Designing a minibinder for a bacterial ArsR family regulator

How can a small helical protein hold a surface where bulky hydrophobic side chains lie among charged arginines? The first kind favors close nonpolar packing, while the second needs water or polar partners. That is the problem posed by this DNA-binding transcriptional regulator of the ArsR family. Every structure and binding effect described here is a computed prediction, with no measurement behind it.

Target sequence: MDRVFHALADATRRAMVERLVRGPASVSELARSHAMSLQAVMQHLQVLEACGLVRSEKVGRVRTCHIEPQPLRSVEEWIVRRRTDWERRLDRLGDQLAEDPATTE

Starting binder, 89 residues: DDESLKSLFVAEVLIAYEVFEKAYRKVMKNPNMSDDKLEFLEEQLEELLNAVRHIRRNYPDIIADQEELFARIEKKVEEMLETIRRRRA

Structure prediction before any mutation:
């Protein structure tokens, strides 16, 4: 999971992921839509594939990229846990602050 | 890897800021908040400010495209601290 946060610290990689959330794309399409060389797109894809956010496959001359939903779900769960833990740290400020339905058992 | 750990810490501080800012707003609306609770919140915000300053000084490459956001966060936390200190005075 640490690798996912690092991979997403780059604005270009975030833009590529946002495009892929809307559906698969070829390497050529990503290069065109982000005004990058194919080589530059492949370098970013290596980082995204290494952390598991993207997988790609080559059929003939076309490399098609797909988003992987599991790492994004894991990041979301981590954020929720961290928010909950920080809220608990502040519990001594009083119950008036703790009327959040998400904290009800 | 070191870059991944830095990015994770940056994300943690942003989450903490969201939570602390929300708590601050609720505390300031309550005229009956005890001084020991105001002191506790002040201590938490001081730690947050130190973390934000640490990120800006030591991790500029990690937050490069978000530098303006962190500058606004630092200023906001400083303002919250000033207000709490005035209320406690």
């Amino acid at each position: 999971m640490d690798r996912v946060f690092h991979a997403l610290a780059d604005a270009t990689r975030r833009a590529m992921v946002e495009r892929l959330v809307r559906g698969p794309a070829s390497v050529s399409e990503l290069a065109r839509s982000h005004a990058m060389s194919l080589q530059a797109v492949m370098q970013h894809l290596q980082v995204l594939e290494a952390c598991g956010l993207v997988r790609s496959e080559k059929v003939g001359r076309v490399r098609t990229c797909h988003i992987e939903p599991q790492p994004l779900r894991s990041v979301e769960e981590w954020i929720v846990r961290r928010r909950t833990d920080w809220e608990r740290r502040l519990d001594r400020l009083g119950d008036q602050l703790a009327e959040d339905p998400a904290t009800t058992e | 890897d070191d870059e991944s750990l830095k990015s994770l810490f940056v994300a943690e501080v942003l989450i903490a800021y969201e939570v602390f800012e929300k708590a601050y707003r609720k505390v300031m609306k309550n005229p009956n908040m005890s001084d020991d609770k105001l002191e506790f919140l002040e201590e938490q915000l001081e730690e947050l400010l130190n973390a934000v300053r640490h990120i800006r000084r030591n991790y500029p490459d990690i937050i490069a495209d978000q530098e303006e956001l962190f500058a606004r966060i630092e200023k906001k936390v400083e303002e919250m601290l000033e207000t709490i200190r005035r209320r406690r005075a």

The binder's first helix runs along the target's F5, W78 and W86, and its second meets the target's R89 to L93. All changes are to the binder, and each variant is compared with the running best, initially the starting design.

Round 1. What do L8->H and A16->V do?

Result: The variant ranks far worse and has no reliable pose. In the first helix, L8 lay against the target's D2, F5 and W78, and A16 against its W86. Histidine may be too polar for its site, or valine too bulky.

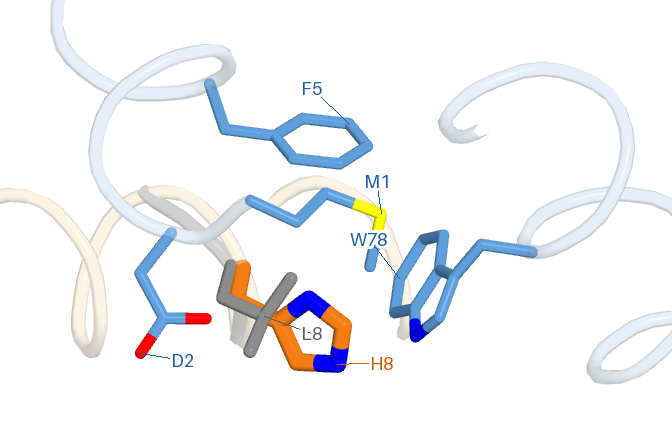
L8->H overlaid on the earlier pose near target F5 and W78, with the old side chain gray, the new orange and target residues blue. These views use one predicted model apiece and draw its polar contacts as dashes; the text counts only contacts that most of the models share.

Round 2. How do E3->D and A11->V fare?

Result: Predicted affinity is about the same. Position 3 still touches the target's H6, and position 11 its F5 and W78, so both sites appear to tolerate these modest changes.

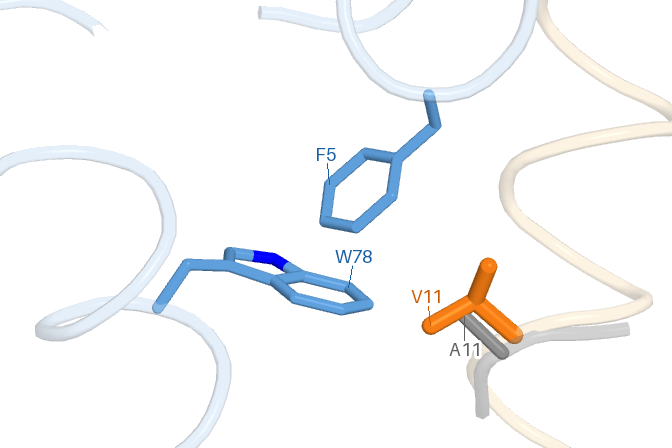
A11->V beside target F5 and W78.

Round 3. What follows from A16->F with F40->E?

Result: Predicted affinity is far lower, and the pose is uncertain. F40, in the second helix, rested on the target's L90, R92 and L93. A charge probably suits those leucines poorly, while a ring at position 16 may crowd the target's W86.

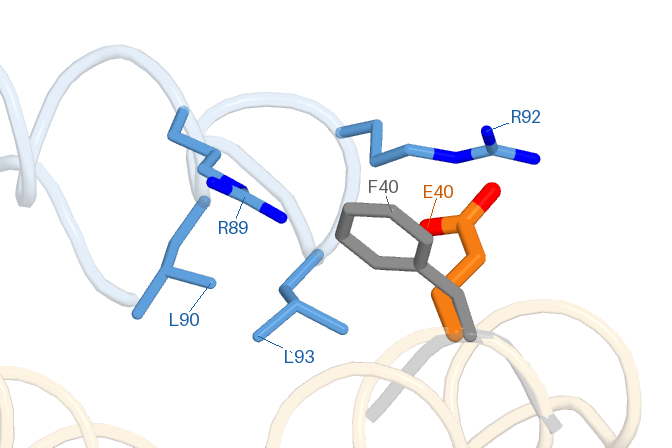
F40->E overlaid on the earlier pose near target L90, R92 and L93.

Round 4. And A16->F with F40->Q?

Result: This too ranks far worse, without a dependable pose. Glutamine is uncharged, so charge at position 40 cannot explain both outcomes. Crowding at 16 or losing the ring at 40 could.

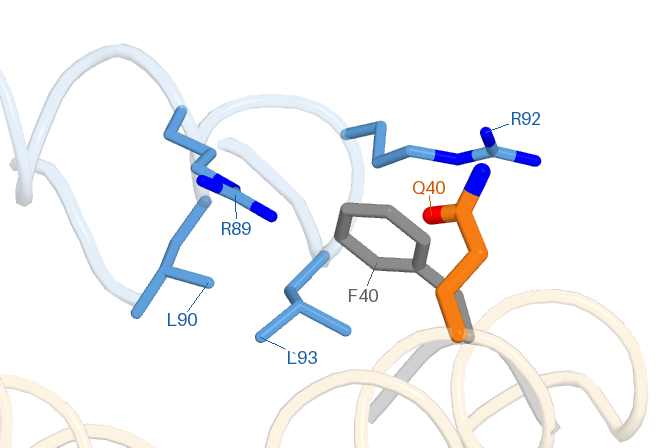
F40->Q overlaid on the earlier pose near target L90, R92 and L93.

Round 5. What about E12->Y and E18->I?

Result: The pair is expected to hurt greatly, and no convincing pose emerges. These first-helix glutamates formed salt bridges, E12 with the target's R82 and E18 with its R83, and E12 also hydrogen-bonded to its W86. Neither replacement can balance an arginine's charge.

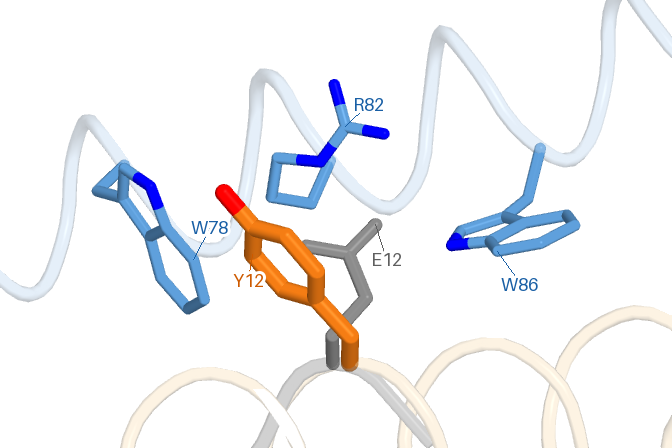
E12->Y overlaid on the earlier pose near target W78, R82 and W86.

Round 6. Where do S4->G and L8->M leave the design?

Result: It ranks better and becomes the running best. M8 keeps leucine's contacts and also reaches the target's M1. G4 only grazes the target's D2, which serine lay against, while the binder's D1 gains contacts with the target's D2 and H6. A smaller neighbor and a flexible methionine may let this end settle closer.

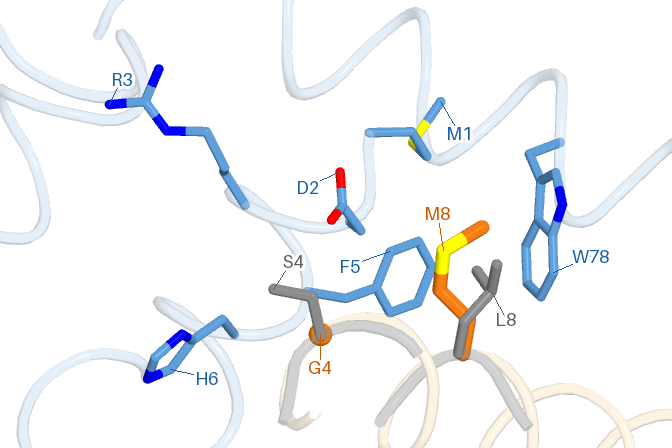
L8->M and S4->G among target M1, D2, F5, H6 and W78.

Round 7. What comes of E3->Q and E12->I?

Result: Predicted affinity drops steeply, with no trustworthy pose. E3 merely touched the target's H6, whereas E12 had polar bonds to its R82 and W86 that isoleucine cannot make. Position 12 is thus the likelier cause.

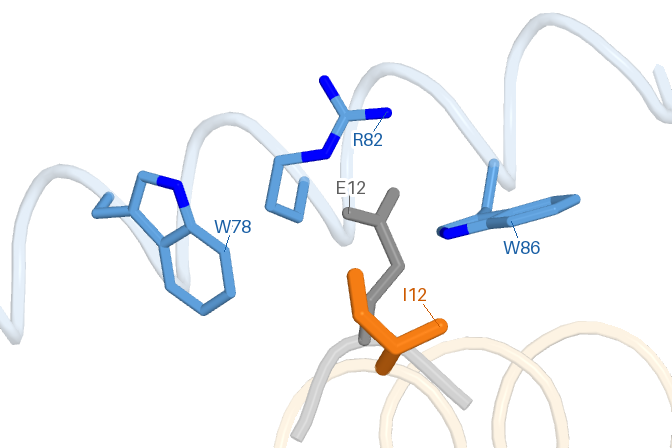
E12->I overlaid on the earlier pose near target W78, R82 and W86.

Round 8. How do E3->A and F20->I compare?

Result: The ranking is essentially unchanged. A3 still meets the target's H6, and I20 covers its W86 and L90 as phenylalanine did. Position 20 apparently can manage without a ring.

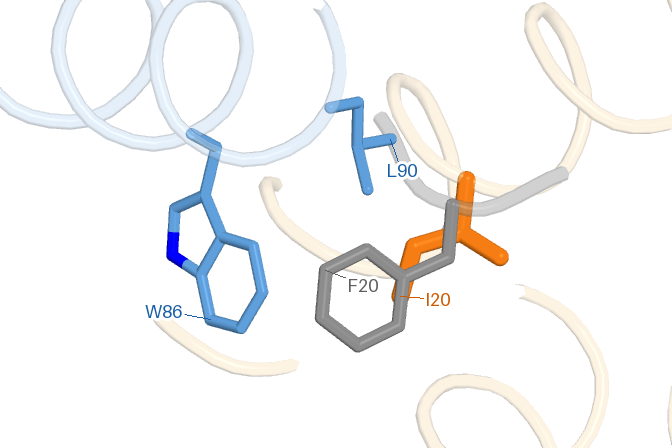
F20->I beside target W86 and L90.

Round 9. What is the effect of E3->D with S7->F?

Result: Predicted affinity is higher, and both changes are carried forward. Serine touched only the target's F5, but F7 also reaches its L8, A9 and R14, while D3 scarcely meets the target. The backbone of the binder's I62 gains a hydrogen bond to that R14. The ring plausibly fills underused space, though it is not tested alone.

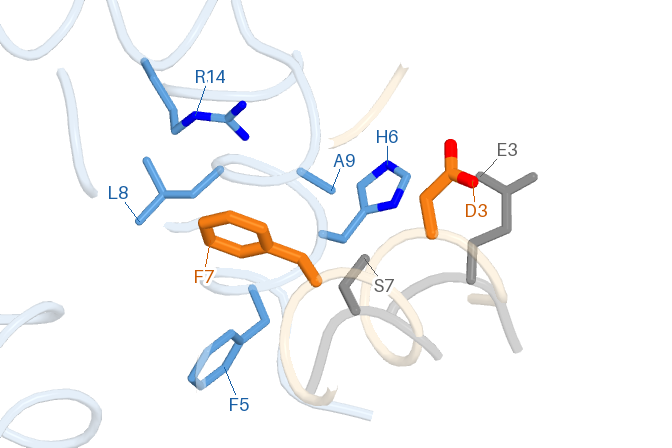
S7->F and E3->D among target F5, H6, L8, A9 and R14.

Round 10. What happens with E12->K and D65->Y?

Result: The design ranks far worse, and its pose cannot be trusted. Lysine would put a positive charge beside the target's R82, and tyrosine removes the salt bridge from the binder's loop residue D65 to the target's R14. Either could be costly.

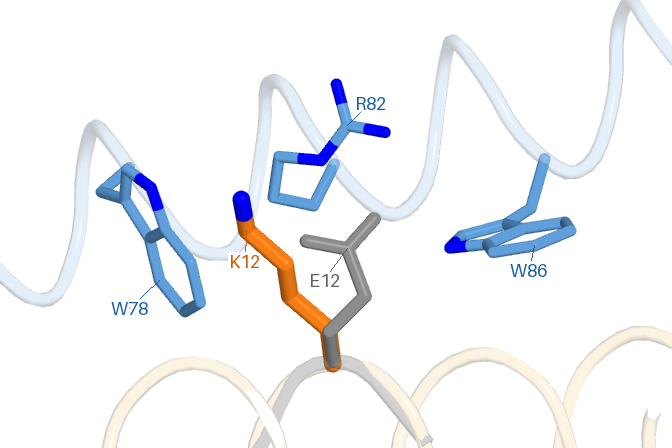
E12->K overlaid on the earlier pose near target W78, R82 and W86.

Round 11. How about M8->I with A11->V?

Result: Together they are expected to help, giving a new running best. I8 still contacts the target's F5 and W78, and V11 its W78. The binder's K37 gains a hydrogen bond to the backbone of target R92. Branched side chains may fit the aromatic patch more snugly, although valine brought no evident gain in round 2.

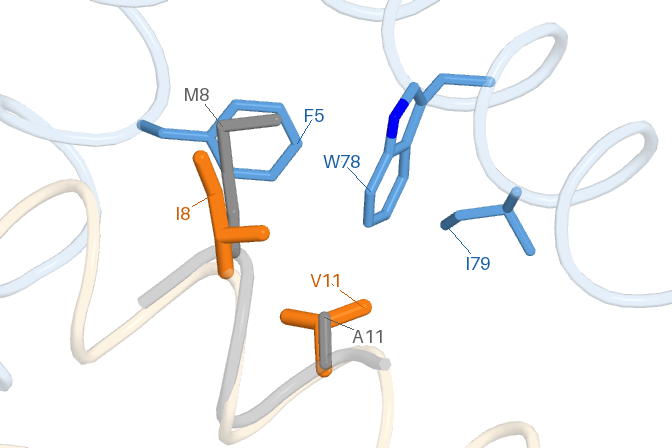
M8->I and A11->V near target F5, W78 and I79.

Round 12. What do E12->F and E18->T bring?

Result: Predicted affinity is much lower. F12 lies against the target's R82 and W86 but loses the salt bridge and hydrogen bond. T18 trades a salt bridge with the target's R83 for a hydrogen bond. Packing and neutral bonds seem poor substitutes for these charge pairs.

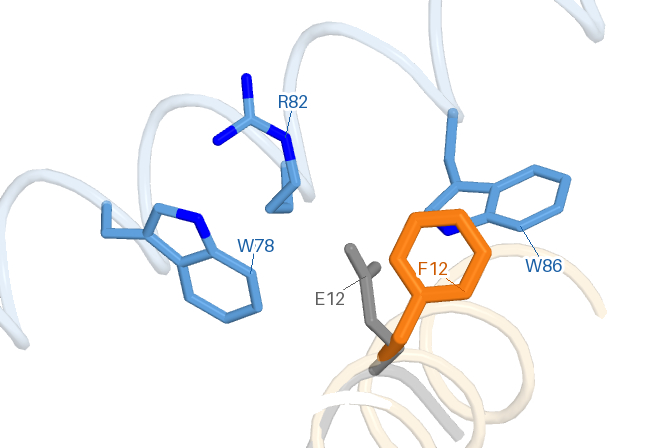
E12->F beside target W78, R82 and W86.

Round 13. How does the binder take I8->M and K37->L?

Result: It ranks about level. M8 touches the target's F5 and W78 as isoleucine did. In the second helix, L37 stays against the target's R92 and L93 but loses the backbone hydrogen bond and the contact with its Q96, which therefore look dispensable.

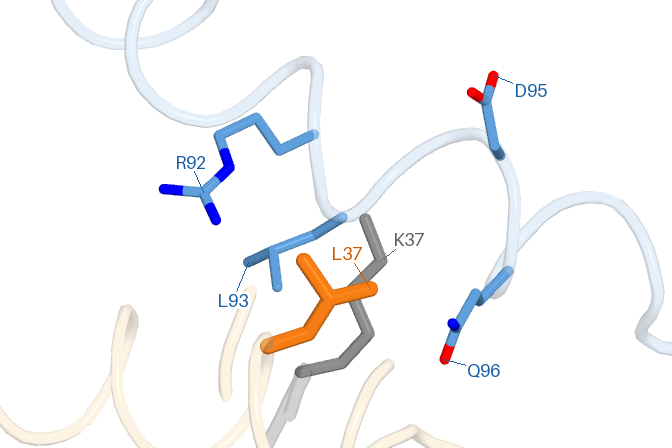
K37->L near target R92, L93 and Q96.

Round 14. What about F7->K with F20->Y?

Result: These are expected to hurt considerably. K7 still meets the target's F5, L8 and A9 but brings a like charge near its R14, suggesting repulsion. Y20 keeps contact with the target's W86 and L90, though its hydroxyl could also carry a cost.

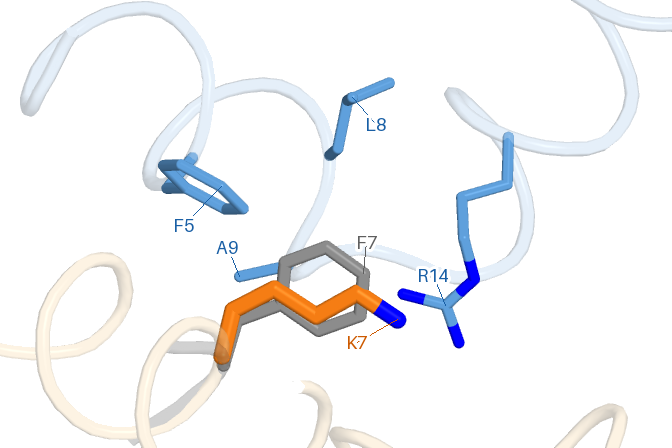
F7->K near target F5, L8, A9 and R14.

Round 15. What if K37->L is paired with I63->K?

Result: The variant ranks far worse. L37 makes the same contacts as in round 13, which casts suspicion on the loop change. I63 only brushed the target's R14, and K63 has no stable target contact, so the contacts leave a drop this large unexplained.

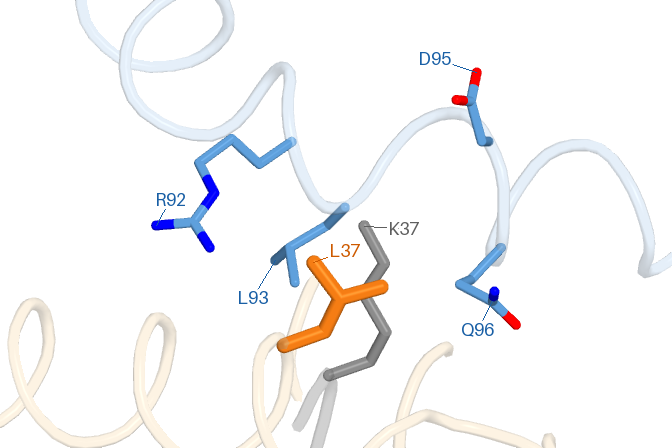
K37->L beside target R92, L93 and Q96.

Round 16. Where do E12->D and F40->Y land?

Result: Predicted affinity holds roughly steady, so the running best stays. Though shorter, D12 preserves the salt bridge to the target's R82 and the hydrogen bond to its W86. Y40 leaves the target's L90, stays on its R92 and L93, and hydrogen-bonds to its R89 backbone. Keeping an acid and a ring seems sufficient.

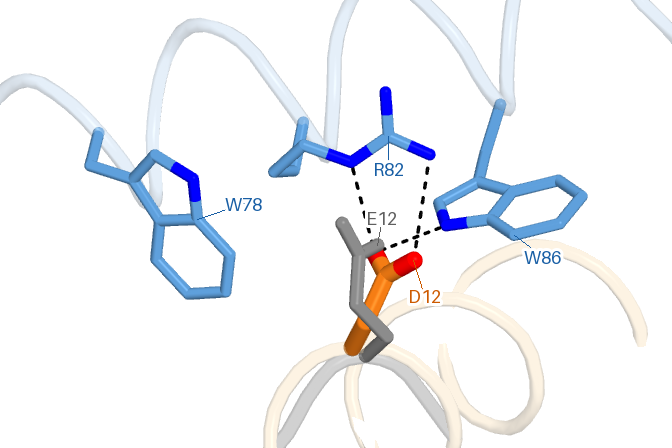
E12->D beside target W78, R82 and W86.

Round 17. How do F7->W and I8->L perform?

Result: Predicted affinity is far lower. Both residues touch the same target partners as before, so the contacts offer little explanation. The starting design accommodated leucine at 8, which hints that tryptophan is too large at 7.

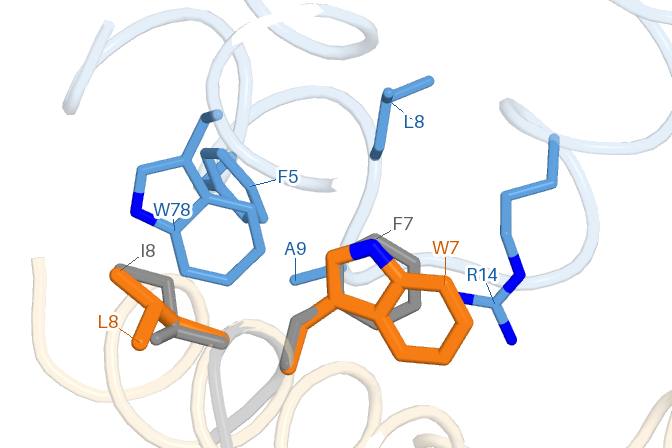
F7->W and I8->L among target F5, L8, A9, R14 and W78.

Round 18. And F7->W with D65->S?

Result: The design ranks far worse. W7 touches only the target's A9, S65 loses the salt bridge to the target's R14, and the binder's I62 no longer hydrogen-bonds to that arginine. A poorly fitting ring, the lost acid or both could be responsible.

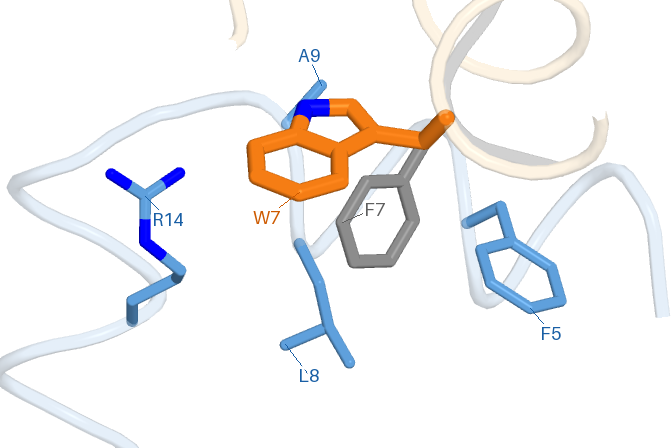
F7->W near target F5, L8, A9 and R14.

The best design overall comes from round 11. It carries E3->D, S4->G, S7->F, L8->I and A11->V, ranks far better than the start, and has a confidently predicted interface.

Final binder: DDDGLKFIFVVEVLIAYEVFEKAYRKVMKNPNMSDDKLEFLEEQLEELLNAVRHIRRNYPDIIADQEELFARIEKKVEEMLETIRRRRA

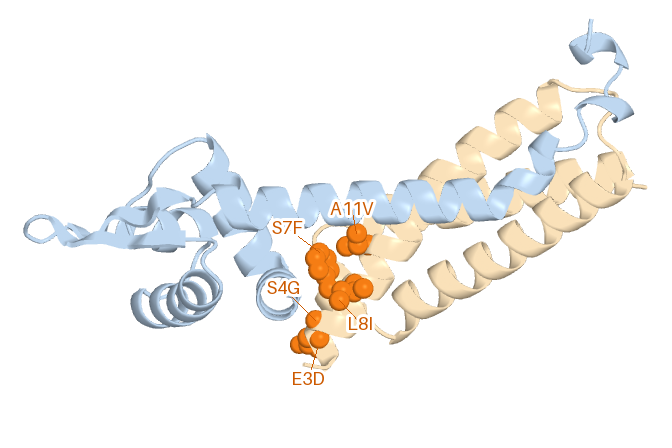
The final complex, with the target pale blue, the binder pale orange and side chains that differ from the start as orange spheres.

What does this target want from a binder? Since changes come in pairs, each preference is an inference. The predictions favor phenylalanine at binder position 7, between the target's F5 and R14, with isoleucine or methionine at 8 and a small nonpolar residue at 11 against the target's W78. They favor an acid at 12 for the target's R82 and W86, and keeping E18 and D65 opposite its R83 and R14. Along the target's W86, L90 and L93, they favor alanine at 16, phenylalanine or isoleucine at 20, and an aromatic ring at 40. The binder's I15 and V19 add packing, and its Q44 and E47 engage the target's R89, though none of these is varied.

Binder positions 3 and 37 appear tolerant. The predictions argue against lysine or tryptophan at 7, histidine at 8, a nonacidic residue at 12, extra bulk at 16, glutamate or glutamine at 40, and lysine at 63.